The binder covered a largely helical surface of the putative addiction module antidote protein from Parasutterella, where phenylalanine, methionine and leucine side chains formed a hydrophobic patch bordered by acidic residues. The starting design, an 88-residue minibinder, met this patch mainly through its first two helices. All structures and binding outcomes described here came from computation rather than experiment.

Target sequence: MDVDDFIRDDKSAAVFLNEMIRLDSGDGSMVRLAIGNIIKCHNVSEIAKTACVSRASLYSAFNKDGNPSFDMVQKVLAAMGLGIQFVPLENR

Starting binder sequence: MSKEKKEKLLKKLVKILKKLPKEEREFFGAIIFGAVISGKLSEEILQAEINIVKNPEKRKKFIEELAEKIPEKDPKEAAKEFEKLANQ

Predicted structure:
Amino acid sequence: MDVDDFIRDDKSAAVFLNEMIRLDSGDGSMVRLAIGNIIKCHNVSEIAKTACVSRASLYSAFNKDGNPSFDMVQKVLAAMGLGIQFVPLENR
Amino acid sequence: MSKEKKEKLLKKLVKILKKLPKEEREFFGAIIFGAVISGKLSEEILQAEINIVKNPEKRKKFIEELAEKIPEKDPKEAAKEFEKLANQ
């Protein structure tokens, strides 16, 4: 199975997430799907262990209809070497 | 570098997709997700998606054709279809 090295690179993964967030309409669905996409390009079992959640919880949380806690989001991102940074909304 | 070109194309694609109705944004966003999971997020696929989404007629036709072939929003299968288009 070929894994895209673009997404496994921490900088490129961050660029990917930041761009996909811009497509979100405000309900978080694109954000959750983008994170889920990156999880699938990493070792899912290792992320689940590090974040102290089950694999099933990862998949249910990071899809269109998931509702992960903020604590879960932060733990999962940290397990993949990603942090959170706030920027002002740019348009309009 | 290849990564820098992909980032530039991704940013261009997202700028275009942002202007679309929510359902179309999610559809074409899912294609990006499928390409990443399949290990095939290439400059060719990004450029092909840009070309399709810029043209309203191509965009509509592609959505209709892919929706018939693939259960709603399966990213891996969508990425395979875009790969075929990129190779043409």

Each trial was compared with the working design, the best binder up to that point. Residues belong to the binder unless identified as the target's.

Trial 1 made Lys22→Ala in helix 2, where the lysine formed a salt bridge with target Asp27. Predicted affinity was essentially unchanged, and the mutation was not kept. Alanine made no lasting contact, suggesting that the bridge contributed little.

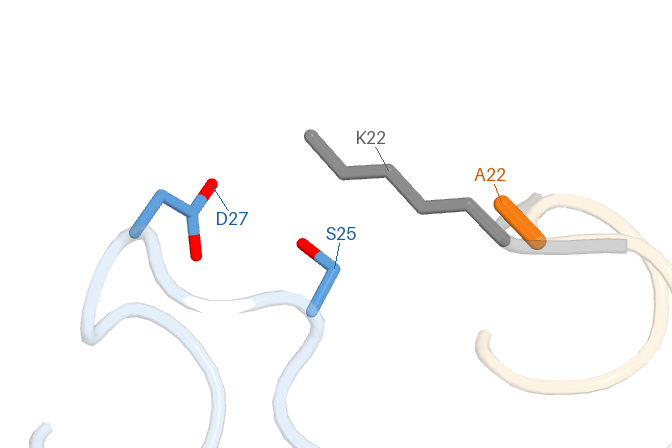
Lys22→Ala near target Ser25 and Asp27, with the old side chain in gray, the new one in orange and target residues in blue. Here and below, any dashes link polar atoms that lie close in one sampled model; the discussion ignores those that don't recur across predictions.

Trial 2 tested Lys11→Gly in helix 1, removing a side chain that lay against target Glu19. Predicted affinity fell sharply, and the lysine stayed. The variant could not be placed reliably on the target. Glycine probably both sacrificed the contact and made the helix less stable.

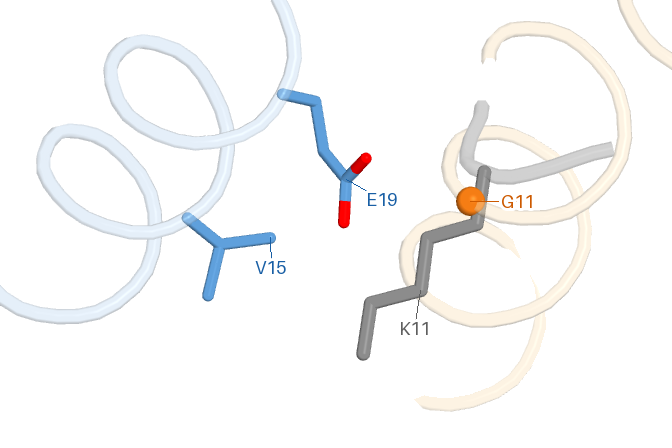
Lys11→Gly beside target Val15 and Glu19.

In trial 3, Phe33→Ser replaced a helix 2 ring that touched target Phe16, Met20, Met30, Leu33, Ala34 and Asn37. Predicted affinity held about level, leaving the working design as it was. Serine hydrogen-bonded to target Asn37, which may have offset some lost packing; despite its broad contacts, the ring appeared dispensable.

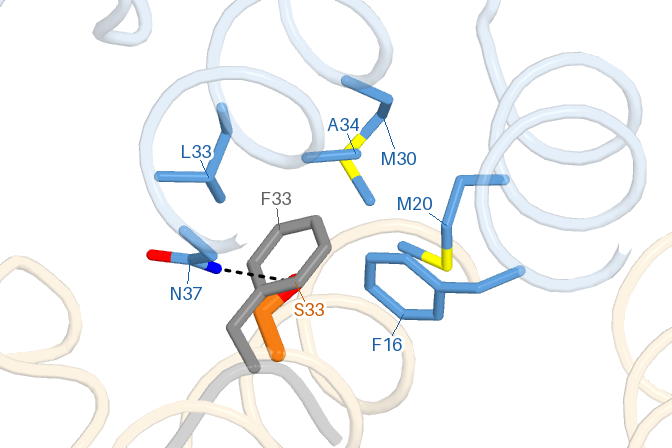
Phe33→Ser among target Phe16, Met20, Met30, Leu33, Ala34 and Asn37.

Trial 4 introduced Ala67→Gly at a loop position with no persistent target contact. The variant was a better predicted binder and became the working design. Glycine made no stable contact either, but Glu72 gained a salt bridge with target Lys64. A more flexible loop may have allowed this pairing.

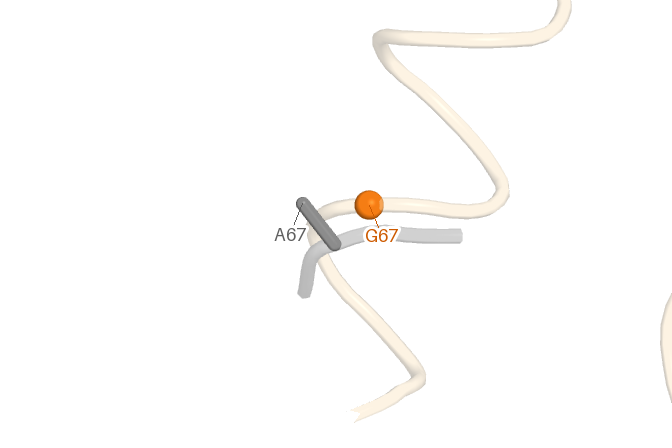
Ala67→Gly, with no target residue near enough to be drawn.

Trial 5 combined Glu7→Phe, Gly29→Leu, Phe33→Arg and Gly39→Ala. Glu7 had rested on target Phe6 and Val15, and Phe33 on the hydrophobic patch, while Gly29 grazed target Met30 and Gly39 grazed target Asp2 and Asp4. The set was predicted to impair binding severely and was dropped. No dependable bound arrangement emerged. Crowding at position 29 or a buried charge at 33 was plausible, but neither was isolated.

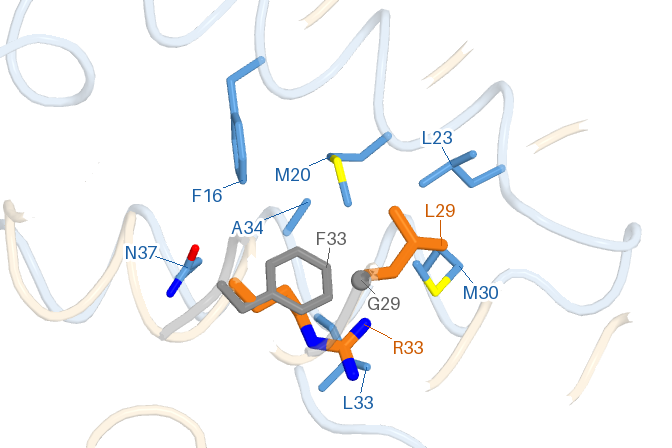
Phe33→Arg and Gly29→Leu, overlaid on the working design's pose near target Phe16, Met20, Leu23 and Met30.

Trial 6 brought together Val14→Ala, Glu26→Asn, Ile32→Leu and Ile37→Val. Val14 had contacted target Glu19, Arg22 and Leu23, and Glu26 had brushed target Ser29; Ile32 lay on target Met20, and Ile37 on target Asn37 and Lys40. Predicted affinity decreased greatly, and none was retained. The binding geometry became uncertain, possibly because the smaller side chains left gaps.

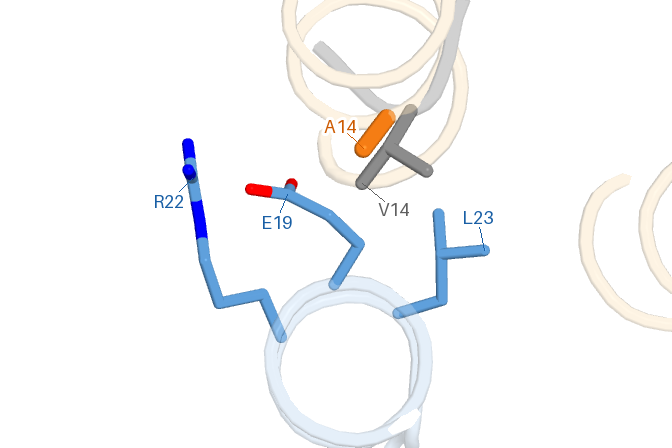
Val14→Ala facing target Glu19, Arg22 and Leu23.

Trial 7 paired Leu41→Val with Ser42→Ala in a loop, where only the leucine held a contact, with target Phe6. The result was a poorer predicted binder and was set aside. Valine still touched that ring but, being shorter, may have covered it less well. An effect of losing the serine could not be excluded.

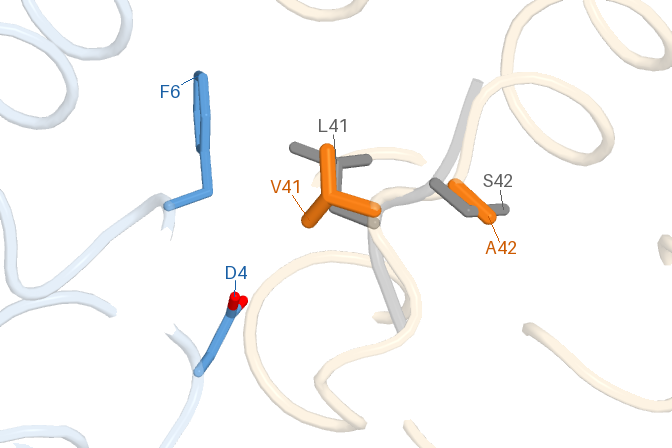
Leu41→Val and Ser42→Ala near target Asp4 and Phe6.

Trial 8 made Lys3→Gln and Val14→Ala in helix 1. Lys3 had touched target Phe6 and formed a salt bridge with target Asp9, while Val14 met target Glu19, Arg22 and Leu23. Predicted affinity fell steeply, so both were discarded. The complex had no well-defined arrangement. Val14→Ala, shared with trial 6, was the likelier cause, although it was never tested alone.

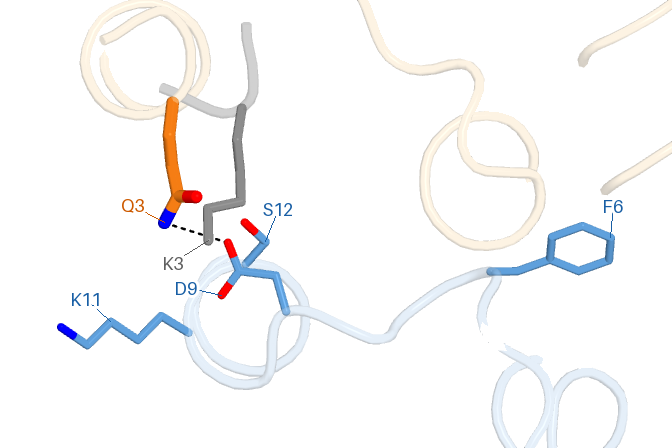
Lys3→Gln near target Phe6, Asp9 and Ser12.

In trial 9, Leu41→Arg put a charge where leucine had leaned on target Phe6. The variant was a far poorer predicted binder and was not adopted. Its position on the target was unresolved, consistent with a need for a nonpolar partner beside that ring.

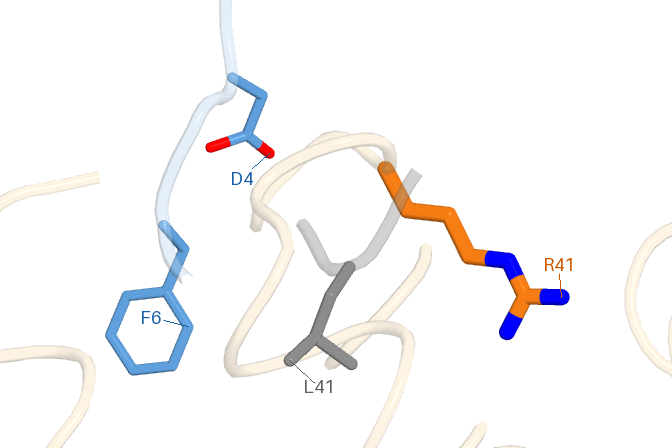
Leu41→Arg, overlaid on the working design's pose beside target Asp4 and Phe6.

Trial 10 combined Lys3→His, Lys11→Tyr, Ile37→Ser and Leu41→Met. The old residues had contacted, respectively, target Phe6 and Asp9; Glu19; Asn37 and Lys40; and Phe6. Predicted affinity barely moved, and the working design stood. His3 met target Asp5, Phe6 and Asp9, Tyr11 covered target Val15 and Glu19, and Ser37 hydrogen-bonded to target Asn37. Met41 still touched target Phe6, and Ile32 gained target Phe16. The replacements apparently preserved enough of the original packing.

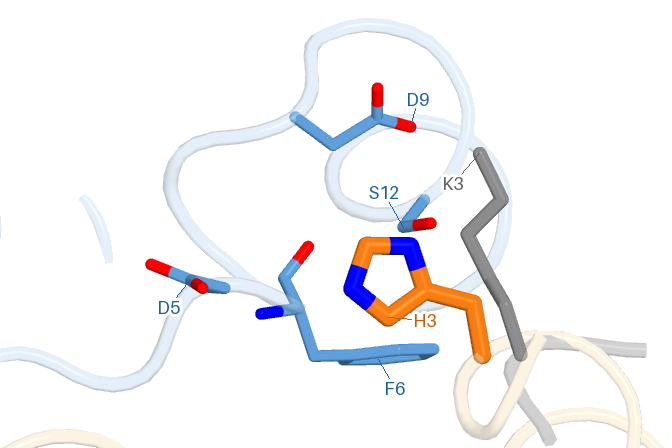
Lys3→His near target Asp5, Phe6, Asp9 and Ser12.

Trial 11 tested Lys3→Arg and Ile37→Asn, altering the contact with target Phe6 and Asp9 and that with target Asn37 and Lys40. Predicted affinity was similar, and neither was kept. Arg3 lay against target Phe6 and Ser12, while the new asparagine hydrogen-bonded to target Asn37 and touched target Lys40. Ile32 gained target Phe16, but Glu72 lost its bridge to target Lys64, so gains and losses may have cancelled.

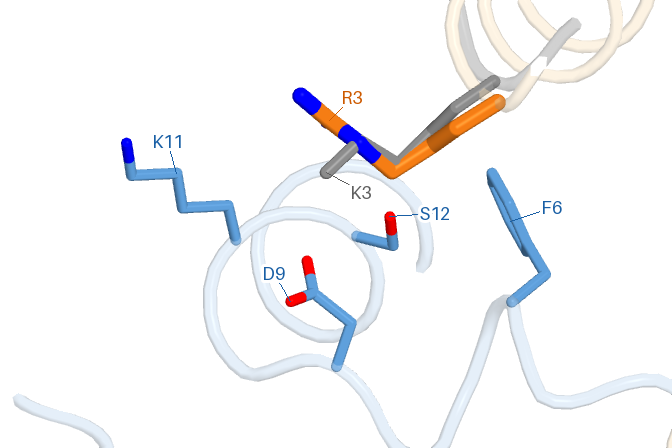
Lys3→Arg near target Phe6, Asp9 and Ser12.

Trial 12 introduced Leu17→Tyr in helix 1, where leucine sat against target Leu23. The mutation was predicted to impair binding greatly and was rejected. No reliable complex was obtained; the larger, partly polar ring probably did not fit this aliphatic contact.

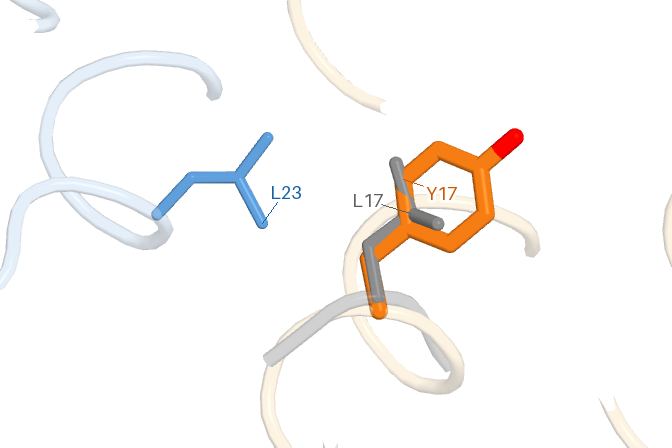
Leu17→Tyr beside target Leu23.

Trial 13 comprised Lys6→Glu, Gly29→Leu, Phe33→Ile and Gln47→Lys. Lys6 had formed a salt bridge with target Asp4 and touched target Phe6, Gly29 had skimmed target Met30, and Phe33 had covered the hydrophobic patch. Gln47, in helix 3, had no regular partner. Predicted affinity decreased sharply, and the set was dropped. The binder's placement was uncertain, perhaps through repulsion from target Asp4 or added bulk at position 29.

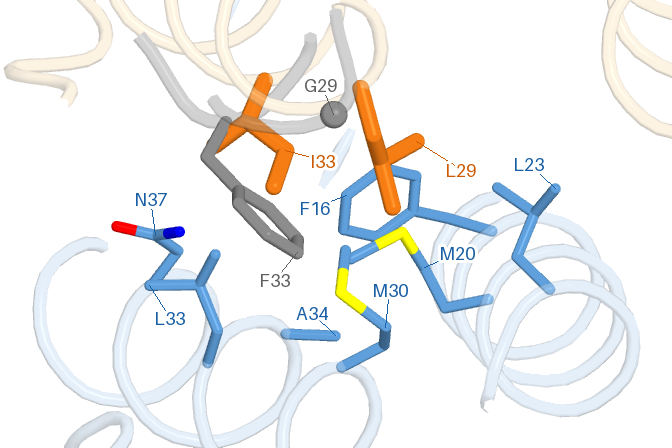
Phe33→Ile and Gly29→Leu near target Phe16, Met20, Leu23, Met30 and Leu33.

Trial 14 made Leu17→Ile at the contact with target Leu23. Predicted affinity remained about the same, and leucine stayed in the working design. Isoleucine preserved the contact, although Lys22 lost its bridge to target Asp27. Unlike tyrosine, a side chain of leucine's size seemed to fit.

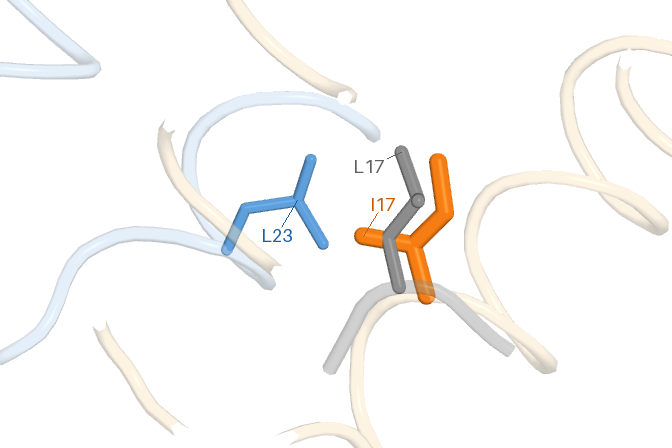
Leu17→Ile beside target Leu23.

Trial 15 paired Phe33→Ile, on the hydrophobic patch, with Ile37→Val, one helical turn away against target Asn37 and Lys40. Predicted affinity rose, and both entered the working design. Ile33 kept the ring's partners except target Met30, while Val37 met target Asn37, Ile38 and Cys41. Glu26 now reached target Met30 and Pro75 reached target Leu33, though Val36 lost target Asn37. The smaller nonpolar pair may have let helix 2 settle more closely. Each had appeared in a much poorer predicted binder, showing how little a combination reveals about any one member.

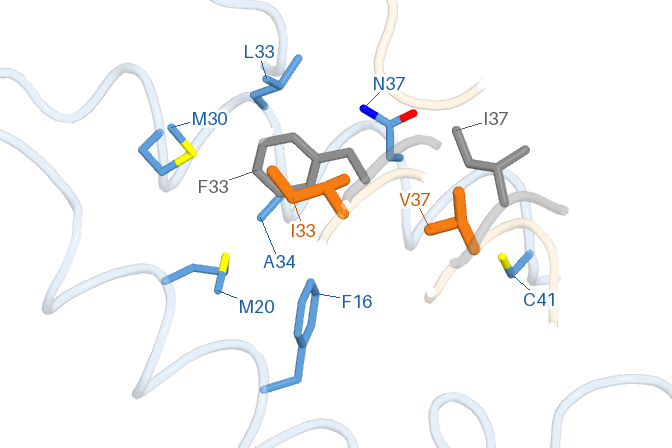
Phe33→Ile and Ile37→Val near target Phe16, Met20, Leu33, Asn37 and Cys41.

Trial 16 tested Lys11→Arg and Gly29→Tyr. Lys11 had rested on target Glu19, and Gly29 had lightly touched target Met20, Leu23 and Met30. This was a much poorer predicted binder and was not carried forward. No bound orientation could be assigned with confidence. Arginine preserved the charge, so crowding by tyrosine seemed the likelier cause, in line with both sets containing Gly29→Leu.

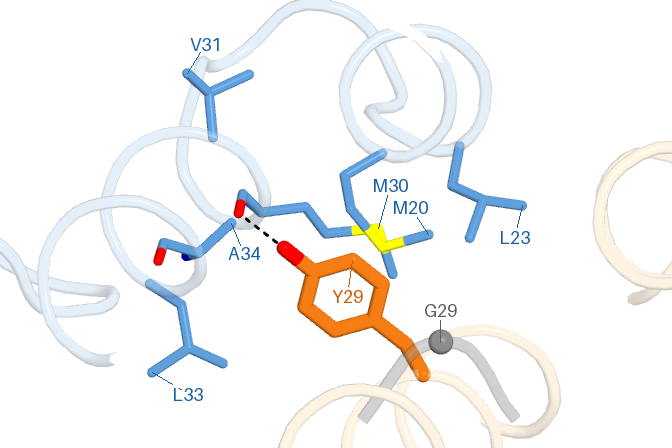
Gly29→Tyr among target Met20, Leu23, Met30 and Leu33.

Trial 17 combined Lys3→Leu, Glu26→Ser, Leu41→Ile and, in helix 5, Pro75→Val, at contacts with target Asp9, Met30, Phe6 and Leu33, respectively. Predicted affinity showed little change, and none was adopted. Leu3 touched target Phe6 and Asp9, Ile41 and Val75 kept the existing partners, and Ser26 only grazed target Met30. Lys18 and Arg25 gained packing against target Leu23, while Arg25 lost its hydrogen bond to that residue's backbone. These exchanges appeared to balance.

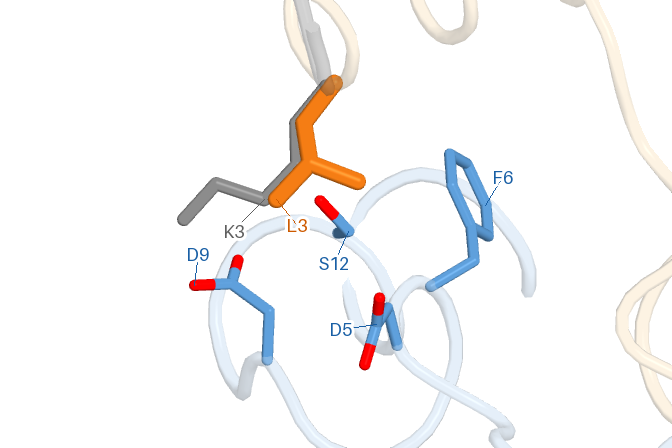
Lys3→Leu near target Asp5, Phe6, Asp9 and Ser12.

In trial 18, Leu10→Tyr enlarged a helix 1 residue lying against target Phe16 and Glu19. Predicted affinity decreased, and leucine was retained. Tyrosine added packing with target Phe6 and Met20 and hydrogen bonds to the backbone of target Phe16 and Met20. Glu26 gained a hydrogen bond to target Ser29, and Glu7 lost one to target Ser12. The richer contacts did not explain the decline.

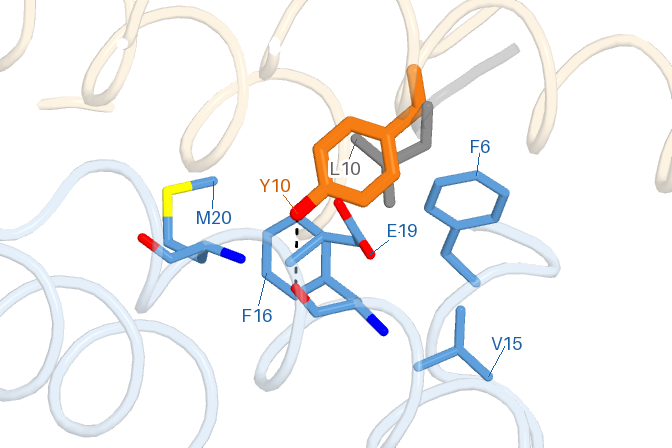
Leu10→Tyr among target Phe6, Val15, Phe16, Glu19 and Met20.

Trial 19 made Leu17→Ile, Glu26→Arg, Ile32→Leu and Leu41→Met. The old residues had touched, respectively, target Leu23; Met30; Phe16 and Met20; and Phe6. The set was predicted to improve binding and joined the working design. Ile17, Arg26 and Met41 kept those partners, although Arg26 approached the like charge of target Lys64, and Leu32 made only glancing contact. Glu72 gained packing against target Lys64. Lys6 lost its bridge to target Asp4, Glu7 its hydrogen bond to target Ser12, and Leu10 its contact with target Glu19. These changes offered no clear reason for the gain, and no single mutation could be credited.

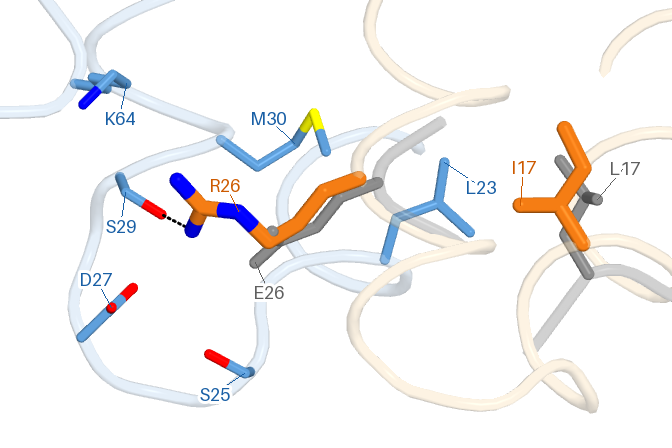
Glu26→Arg and Leu17→Ile near target Leu23, Asp27, Met30 and Lys64.

The design from trial 19 was the best overall, a far better predicted binder than the start, with a confidently modelled interface. It carried Leu17→Ile, Glu26→Arg, Ile32→Leu, Phe33→Ile, Ile37→Val, Leu41→Met and Ala67→Gly.

Final binder sequence: MSKEKKEKLLKKLVKIIKKLPKEERRFFGAILIGAVVSGKMSEEILQAEINIVKNPEKRKKFIEELGEKIPEKDPKEAAKEFEKLANQ

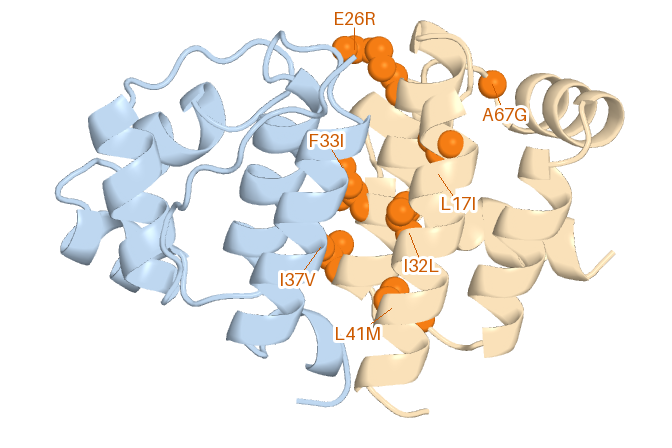
The whole final complex, with the target in pale blue, the binder in pale orange and side chains that differ from the start as orange spheres.

Overall, the predictions favored medium-sized nonpolar side chains against this target's hydrophobic patch. On helix 1, these were Leu10 on target Phe16, Val14 on target Glu19 and Leu23, and leucine or isoleucine at 17 on target Leu23. On helix 2, Ile33, Val36 and Val37 together covered target Ile7, Phe16, Met20 and the helical face from Leu33 to Cys41. Target Phe6 accepted leucine, isoleucine or methionine at binder position 41, and target Glu19 accepted lysine or, in one combination, tyrosine at binder position 11. Glycine was favored at loop position 67, whereas the salt bridges from positions 3 and 22 appeared optional.

The predictions argued against glycine at 11, tyrosine at 10 or 17, and arginine at 41. On the weaker evidence of combined mutations, they also favored avoiding alanine at 14, valine at 41, and any bulky replacement for Gly29.